Editing a minibinder against a DUF6950 protein

The target was a DUF6950 domain-containing protein from Pseudomonadota, possibly just one domain of it. Its site combined a helical face with neighbouring strands and loops, mixing hydrophobic and charged side chains. Every structure and binding effect described here was computed rather than measured.

Target sequence: MELERRRVATEKTLTRYRGKAFDWKTGVTCVHLARVHLKNMGHKPQTMPRVRSALAAKRALKDNGWDSVQAMLDTMLPRIAPAQMLLGDLAVLRGDSGLDAVFICAGPLKVFGWREDAPELVVLDIDLTEISAAWRV

Starting binder sequence: MTKEEKIEILRKAAKQMEDVYELYFEKGQLKDAEKLLSKIADDVEDISDKAFLMLASLASHIKLNYGNPDYKKVEKDMKNIVKMINKVIKKLQ

Predicted complex (target, then binder):
Amino acid sequence: MELERRRVATEKTLTRYRGKAFDWKTGVTCVHLARVHLKNMGHKPQTMPRVRSALAAKRALKDNGWDSVQAMLDTMLPRIAPAQMLLGDLAVLRGDSGLDAVFICAGPLKVFGWREDAPELVVLDIDLTEISAAWRV
Amino acid sequence: MTKEEKIEILRKAAKQMEDVYELYFEKGQLKDAEKLLSKIADDVEDISDKAFLMLASLASHIKLNYGNPDYKKVEKDMKNIVKMINKVIKKLQ
């Protein structure tokens, strides 16, 4: 019952963004991915203005009192251990650059979202050690 | 990818679900069942988001729960996956 609801909402998110390139000009970004997904899961996420660059996004977060996307998510959702992720939960993967790209759980060992250099939304097989943070949606 | 190519991949996926069932329930080879299920998910990934998510979710559930299997849930989910694959095939025809 709960898992079926999570699957339906996650399907809506995946179907909407599969094949889409990350694009600051059109607003197809990881924050928009996360925001749409939260709405599909039944949350009422705070509205953020459209931003056209990583610097502008960082400034918009700071203007709202958040030093990072992770800080924003901490105010909205409970943190969970990576092993506790369910279909539809959010994850941030470990990265050398400190990238705050947000991914959506398709299963605890499979996520989707945009990688920094990927031309389109990707689905990734991961292990739990690759997840730096996770949140219950 | 053409309709016909999608249908062929989906028919193979439905057939392979019989092998997943055998591995999991008849042979007790849960890890091999999960590996095959994960491969099927990859095969259908660009054909049906619904089928992909059902397959990926079940594969991940099995992998995370090798030590505490939920046999009723797994069997129900496998049946629903086969039904979904067949529905997608009918829709493409």

The 93-residue minibinder began with no reliable placement on the target. Each mutant was made from the baseline, meaning the best binder design so far.

Once Met54 to Arg, Ala59 to Gln and His61 to Phe were introduced, the predicted interaction strengthened greatly, and this mutant became the baseline. The binder's third helix now had a defined position, with Arg54 against target Arg7 despite their like charges, Gln59 on target Pro108 and Phe61 on target Leu3. The packing presumably helped, but no single edit could be credited.

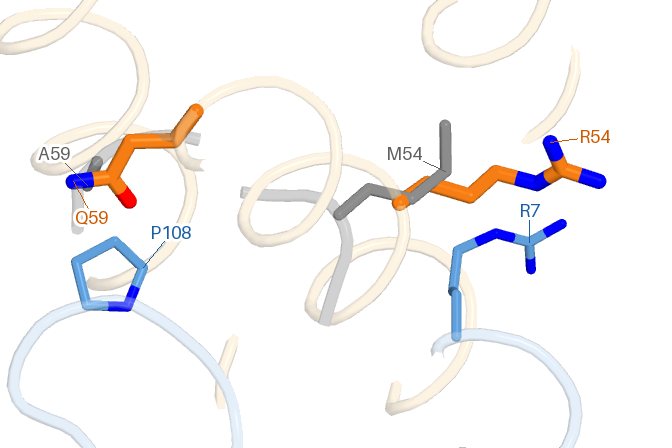
Met54 to Arg and Ala59 to Gln near target Arg7 and Pro108, with old side chains gray, new ones orange and target residues blue. In every panel, a dashed line is a polar contact in that particular model; a bond that most other predictions lack is treated as absent in the text.

With Leu53 to His, the binder was expected to bind far less tightly. The leucine had nestled among target Thr10, Glu11, Leu14 and Ala106, whereas the mutant could not be placed reliably. A polar, flat ring probably fitted poorly into a space suited to an aliphatic side chain.

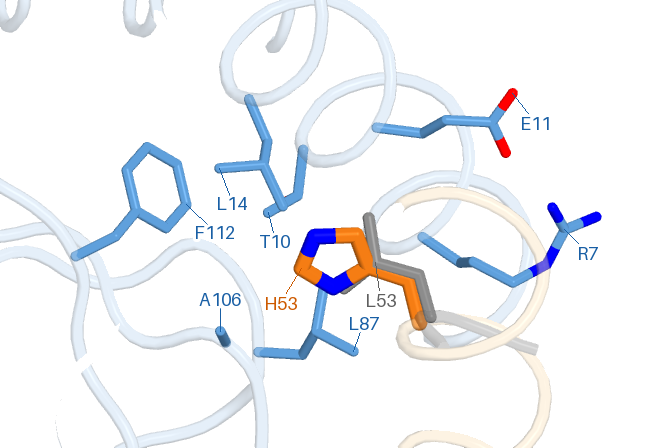
Leu53 to His, overlaid on the earlier pose, among target Thr10, Glu11, Leu14 and Ala106.

Together, Lys50 to Met, Phe52 to Tyr and Arg54 to Lys sharply decreased the predicted affinity. No clear binding mode remained. Methionine could not reproduce the salt bridge from binder Lys50 to target Glu11, and tyrosine added a hydroxyl to a ring that had lain against target Leu14, Ala106, Lys110 and Val123. Any of the three edits might have contributed.

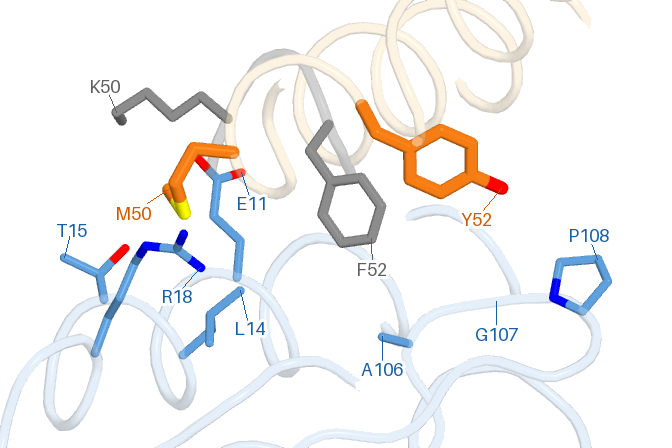
Phe52 to Tyr and Lys50 to Met near target Glu11, Leu14 and Ala106.

Carrying Asp42 to Ser, the design was predicted to be a stronger binder than the baseline, and replaced it. On the second helix, the aspartate had formed a salt bridge with target Lys110 but sat close to target Asp125. Serine hydrogen-bonded to that lysine, probably keeping a useful contact while relieving repulsion. Binder Ser60 also gained contact with target Leu3.

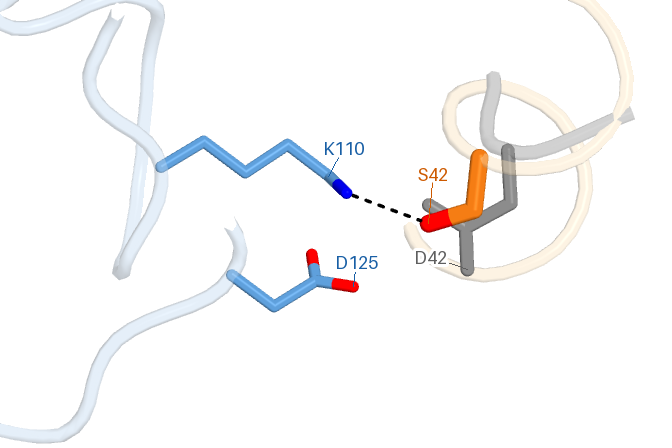
Asp42 to Ser beside target Lys110 and Asp125.

For modelled binding, Glu45 to Pro made little difference and was not kept. This loop position retained its backbone hydrogen bond to target Arg18 and its packing against target Val123, while shedding both attraction to target Lys110 and repulsion from target Asp125. Binder Ser38 picked up hydrogen bonds to that lysine and binder Ser42 switched to the aspartate, but binder Lys50 lost its salt bridge. Gains and losses may have cancelled.

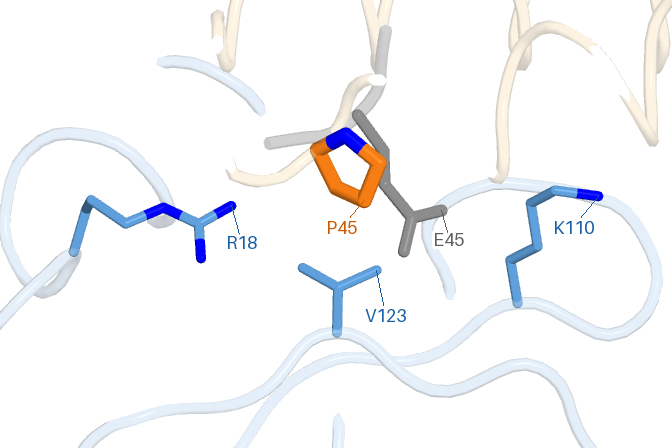
Glu45 to Pro beside target Arg18, Lys110 and Val123.

Once Asp49 to Glu, Arg54 to Leu and Ala56 to Met were introduced, the computed interaction weakened greatly, leaving the binder's position uncertain. Binder Asp49 had rested on target Leu14 and paired with target Arg18, while binder Ala56 had grazed the target around Ala106. Longer side chains may have crowded these spots, though the edit at 54 could also have mattered.

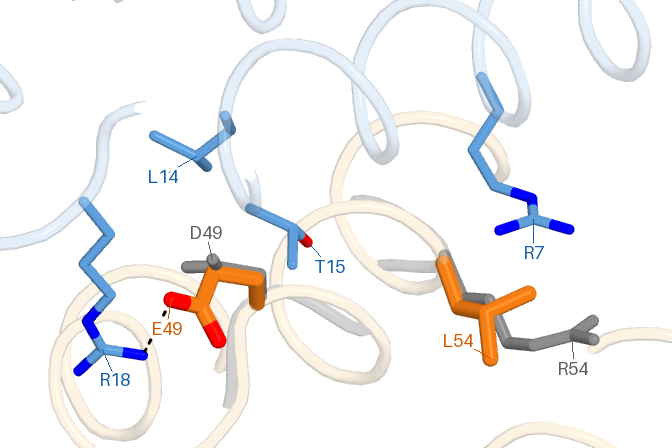
Asp49 to Glu and Arg54 to Leu near target Arg7, Leu14 and Arg18.

With Lys83 to Glu, the binder was expected to bind about as tightly, and the baseline stood. Neither residue at this fourth-helix position made a lasting target contact, which probably explained why reversing the charge mattered so little.

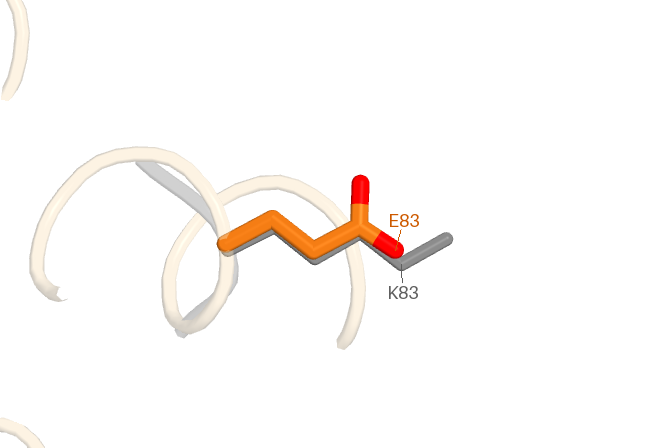
Lys83 to Glu, with no target residue close enough to draw.

The Lys35 to Gln edit hardly altered the predicted affinity and was set aside. Although it lay on the second helix, neither side chain engaged the target consistently.

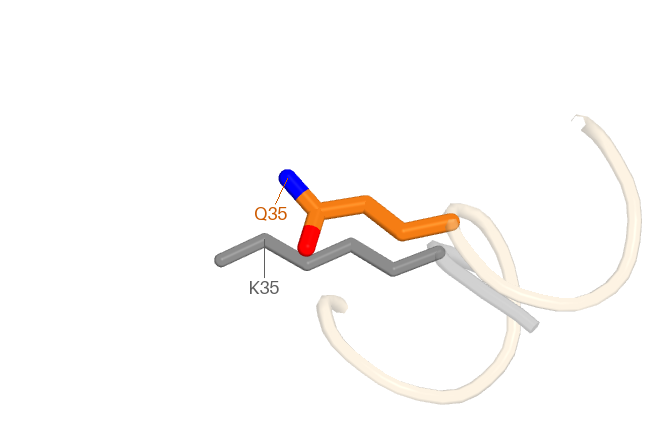
Lys35 to Gln, with no target residue in range.

Carrying Glu45 to Asp, Arg54 to Met and Ser57 to Asp, the design was modelled as a much weaker binder, with no dependable placement. Binder Arg54 and Ser57 had both leaned on target Arg7. Removing a positive charge and adding a negative one there looked favourable on paper, so packing may have outweighed charge, or the shorter loop side chain may have been responsible.

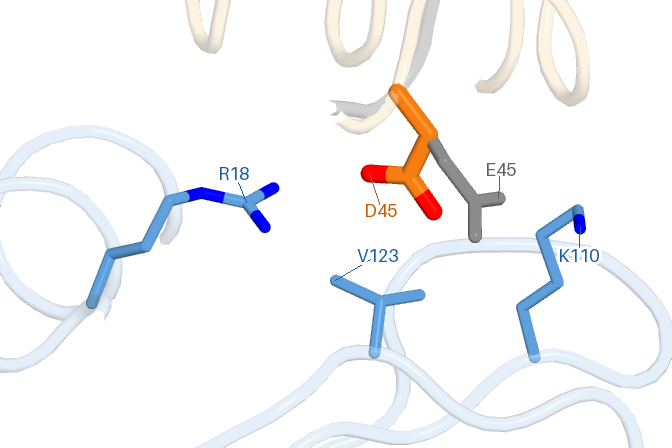
Glu45 to Asp, overlaid on the earlier pose, near target Arg18, Lys110 and Val123.

For predicted binding, combining Ser42 to Thr, Asp49 to Glu and Phe52 to Tyr was very harmful. Each edit slightly enlarged a residue touching target Lys110 or Leu14, and the binder no longer docked convincingly. That suggested little spare room at one or more of these positions.

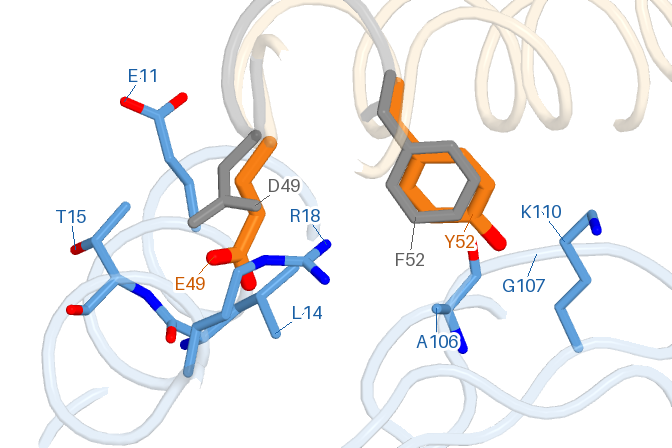
Phe52 to Tyr and Asp49 to Glu, overlaid on the earlier pose, near target Leu14, Arg18 and Lys110.

Once Asp49 to Glu, Phe52 to Met and Ser57 to Tyr were introduced, the modelled interaction weakened greatly. The glutamate still paired with target Arg18, and the tyrosine spread over target Leu3, Glu4 and Arg7. However, methionine kept only target Val123 among the phenylalanine's partners, and binder Lys50 lost its salt bridge. New contacts at the edge apparently could not offset losses at the centre.

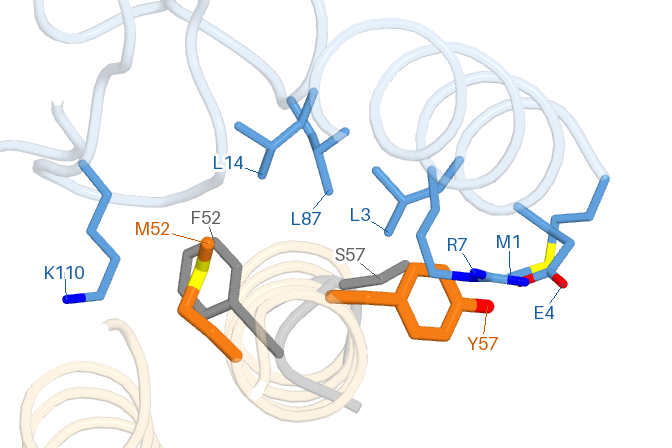
Phe52 to Met and Ser57 to Tyr near target Leu3, Glu4, Arg7 and Leu14.

With Glu45 to Val, Ser57 to Asp and Phe61 to Trp, the binder was expected to bind far less tightly. The original residues had touched target Val123, Arg7 and Leu3, respectively, but the mutant gave no trustworthy contacts to compare. Aspartate at 57 was again a suspect, though never tested alone.

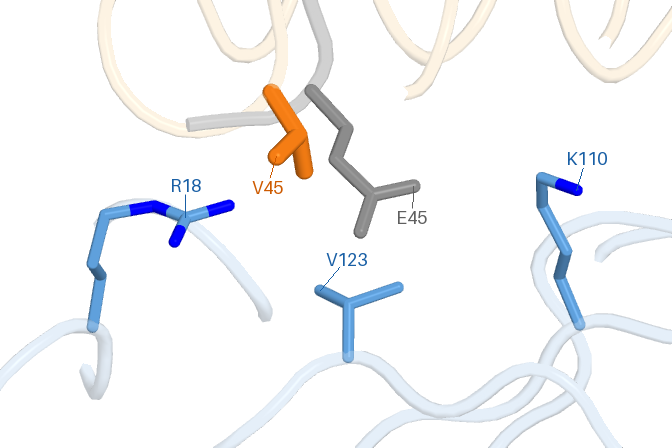
Glu45 to Val near target Arg18, Lys110 and Val123.

Together, Glu45 to Pro, Asn80 to Asp and Leu92 to Val increased the predicted affinity, and all three entered the baseline. As with proline alone, binder Ser38 bonded to target Lys110 and binder Ser42 switched to target Asp125, but this time binder Lys50 kept its salt bridge. The two fourth-helix positions had no persistent target contact before or after, so the contacts did not fully explain the gain.

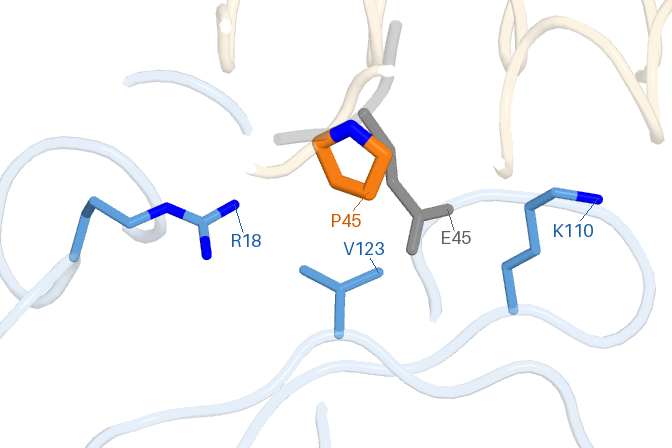
Glu45 to Pro with target Arg18, Lys110 and Val123.

Carrying Asp46 to Trp, Lys50 to Asn and Ser60 to Tyr, the design was predicted to bind much like the baseline, which stayed. Salt bridges to target Arg18 and Glu11 disappeared, although the asparagine hydrogen-bonded to the latter. The tyrosine reached across target Leu86, Leu87 and their neighbours and bonded to the backbone of target Met85 and Gly107, perhaps balancing those losses.

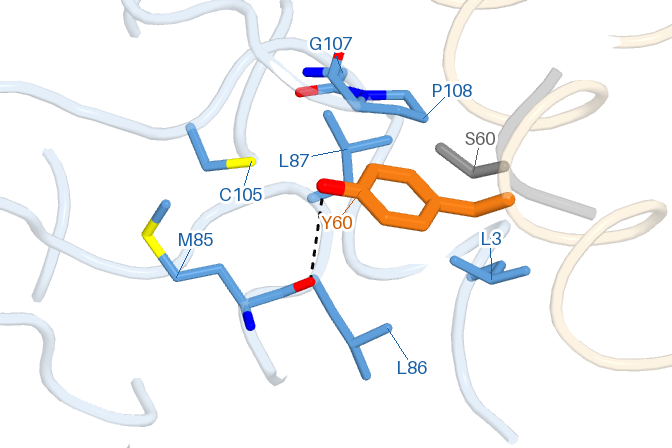
Ser60 to Tyr near target Met85, Leu86, Leu87 and Gly107.

For computed binding, combining Ser38 to Glu, Lys50 to Ala and Ser57 to Tyr was very harmful. Binder position 38 kept only its backbone hydrogen bond to target Lys110, and the alanine scarcely reached target Glu11. The tyrosine again covered target Leu3, Glu4 and Arg7, so it probably either failed to compensate or was itself a burden.

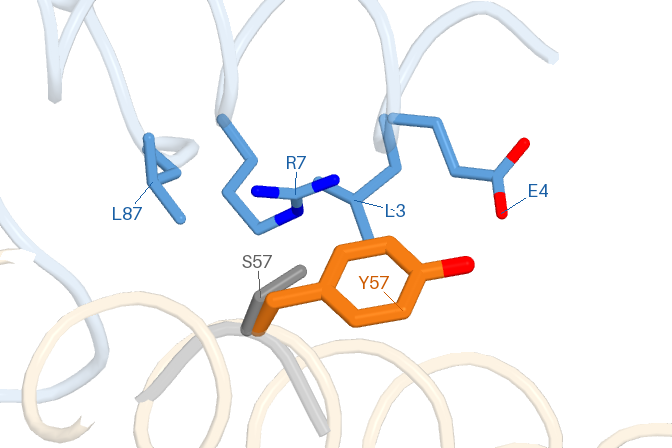
Ser57 to Tyr near target Leu3, Glu4, Arg7 and Leu87.

Once Phe52 to Tyr was introduced alone, the predicted interaction weakened greatly. One added hydroxyl was enough to leave the binder without a defined position, probably because the largely nonpolar pocket by target Leu14, Ala106 and Val123 could not accommodate it. This edit could have accounted for both earlier results involving it.

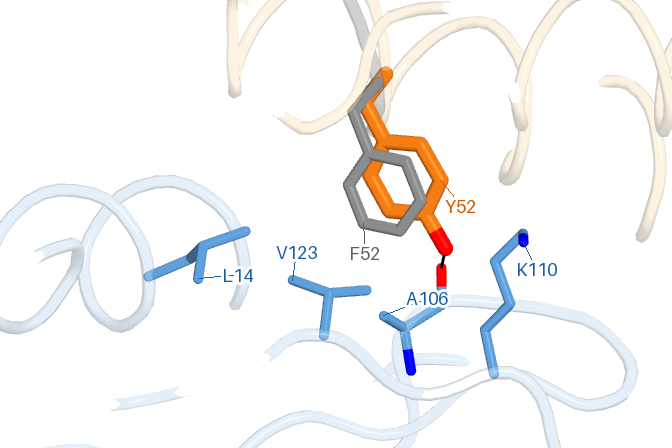
Phe52 to Tyr among target Leu14, Ala106, Lys110 and Val123.

With Phe52 to Val, the binder was expected to bind less tightly. Valine lost target Leu14 and only brushed the rest of the pocket, which it seemed too small to fill. The binder's second helix gained packing against target Pro108 and Leu109 but gave up the hydrogen bonds from its Ser38 and Ser42.

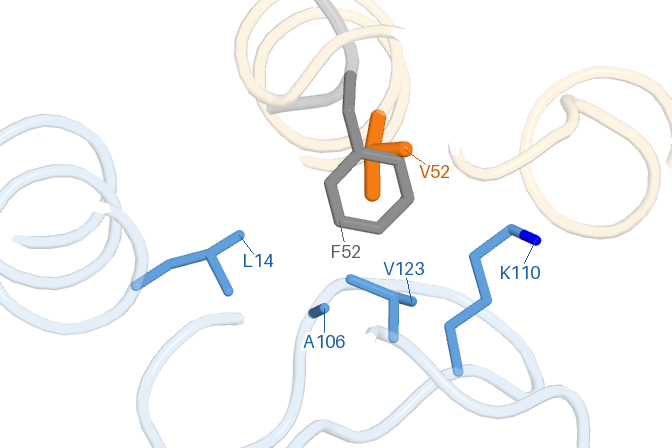
Phe52 to Val among target Leu14, Ala106, Lys110 and Val123.

Together, Ser38 to Asn, Arg54 to Met and Lys83 to Glu sharply decreased the predicted affinity, and no convincing arrangement on the target remained. Binder Ser38 had hydrogen-bonded to target Lys110, and binder Arg54 had lain against target Arg7. Because the edit at 83 had made little difference alone, disturbing one or both of these contacts was the likelier cause.

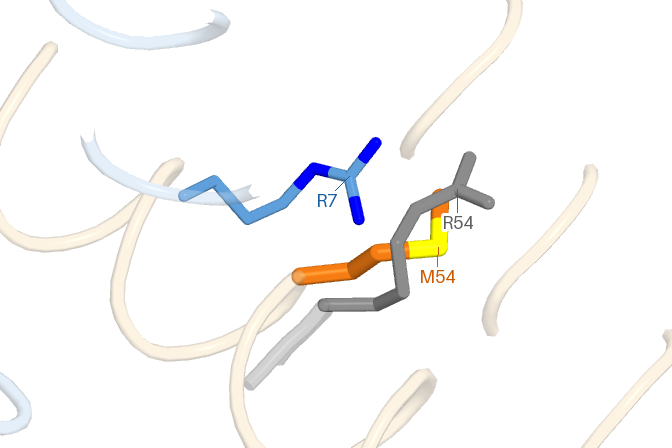
Arg54 to Met beside target Arg7.

Carrying Ala56 to Thr, the design was predicted to be a stronger binder than the baseline, and the edit was kept. Where alanine on the third helix had only skimmed the surface, threonine hydrogen-bonded to the backbone of target Ala106 and lay against target Lys110. This modest polar extension apparently outweighed a lost contact between binder Lys63 and target Pro108.

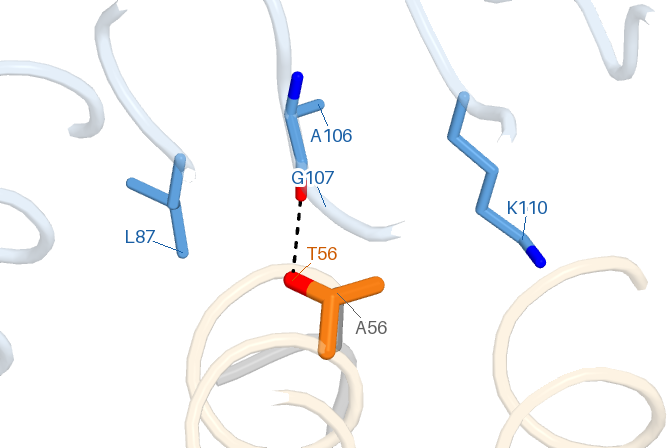
Ala56 to Thr near target Leu87, Ala106, Gly107 and Lys110.

That mutant was the best design overall, with a confidently modelled interface and far better predicted binding than the start. It carried Asp42 to Ser, Glu45 to Pro, Met54 to Arg, Ala56 to Thr, Ala59 to Gln, His61 to Phe, Asn80 to Asp and Leu92 to Val.

Final binder sequence: MTKEEKIEILRKAAKQMEDVYELYFEKGQLKDAEKLLSKIASDVPDISDKAFLRLTSLQSFIKLNYGNPDYKKVEKDMKDIVKMINKVIKKVQ

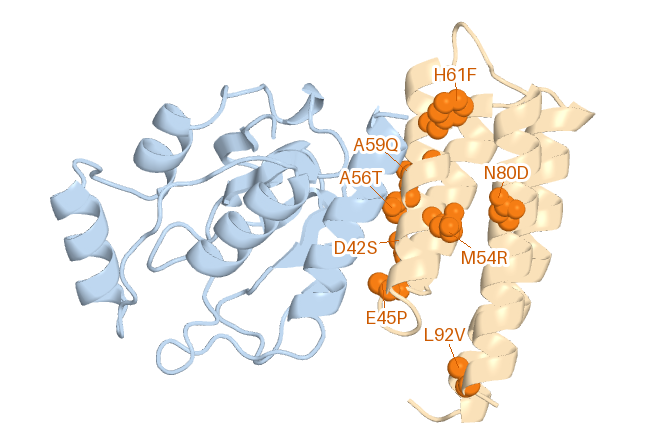
The final complex, with the target pale blue, the binder pale orange and the side chains that differ from the start as orange spheres.

Against this target, the predictions favoured a snug nonpolar centre on the binder's third helix, with Phe52 and Leu53 covering target Leu14 and Ala106. Around it, binder Asp46 and Asp49 paired with target Arg18 and binder Lys50 with target Glu11, although the charges at 46 and 50 could be given up in a mutant that also had tyrosine at 60. Small hydroxyl-bearing side chains suited binder positions 38, 42 and 56, bonding to target Lys110, Asp125 and the Ala106 backbone, respectively. Binder Pro45, Arg54, Gln59 and Phe61 extended the packing to target Val123, Arg7, Pro108 and Leu3.

The predictions disfavoured an added hydroxyl or a small side chain at binder position 52, histidine at 53, and aspartate at 42 beside target Asp125. Every mutant that replaced binder Asp49, Arg54 or Ser57 also fared much worse, so keeping them looked prudent, though none was changed alone.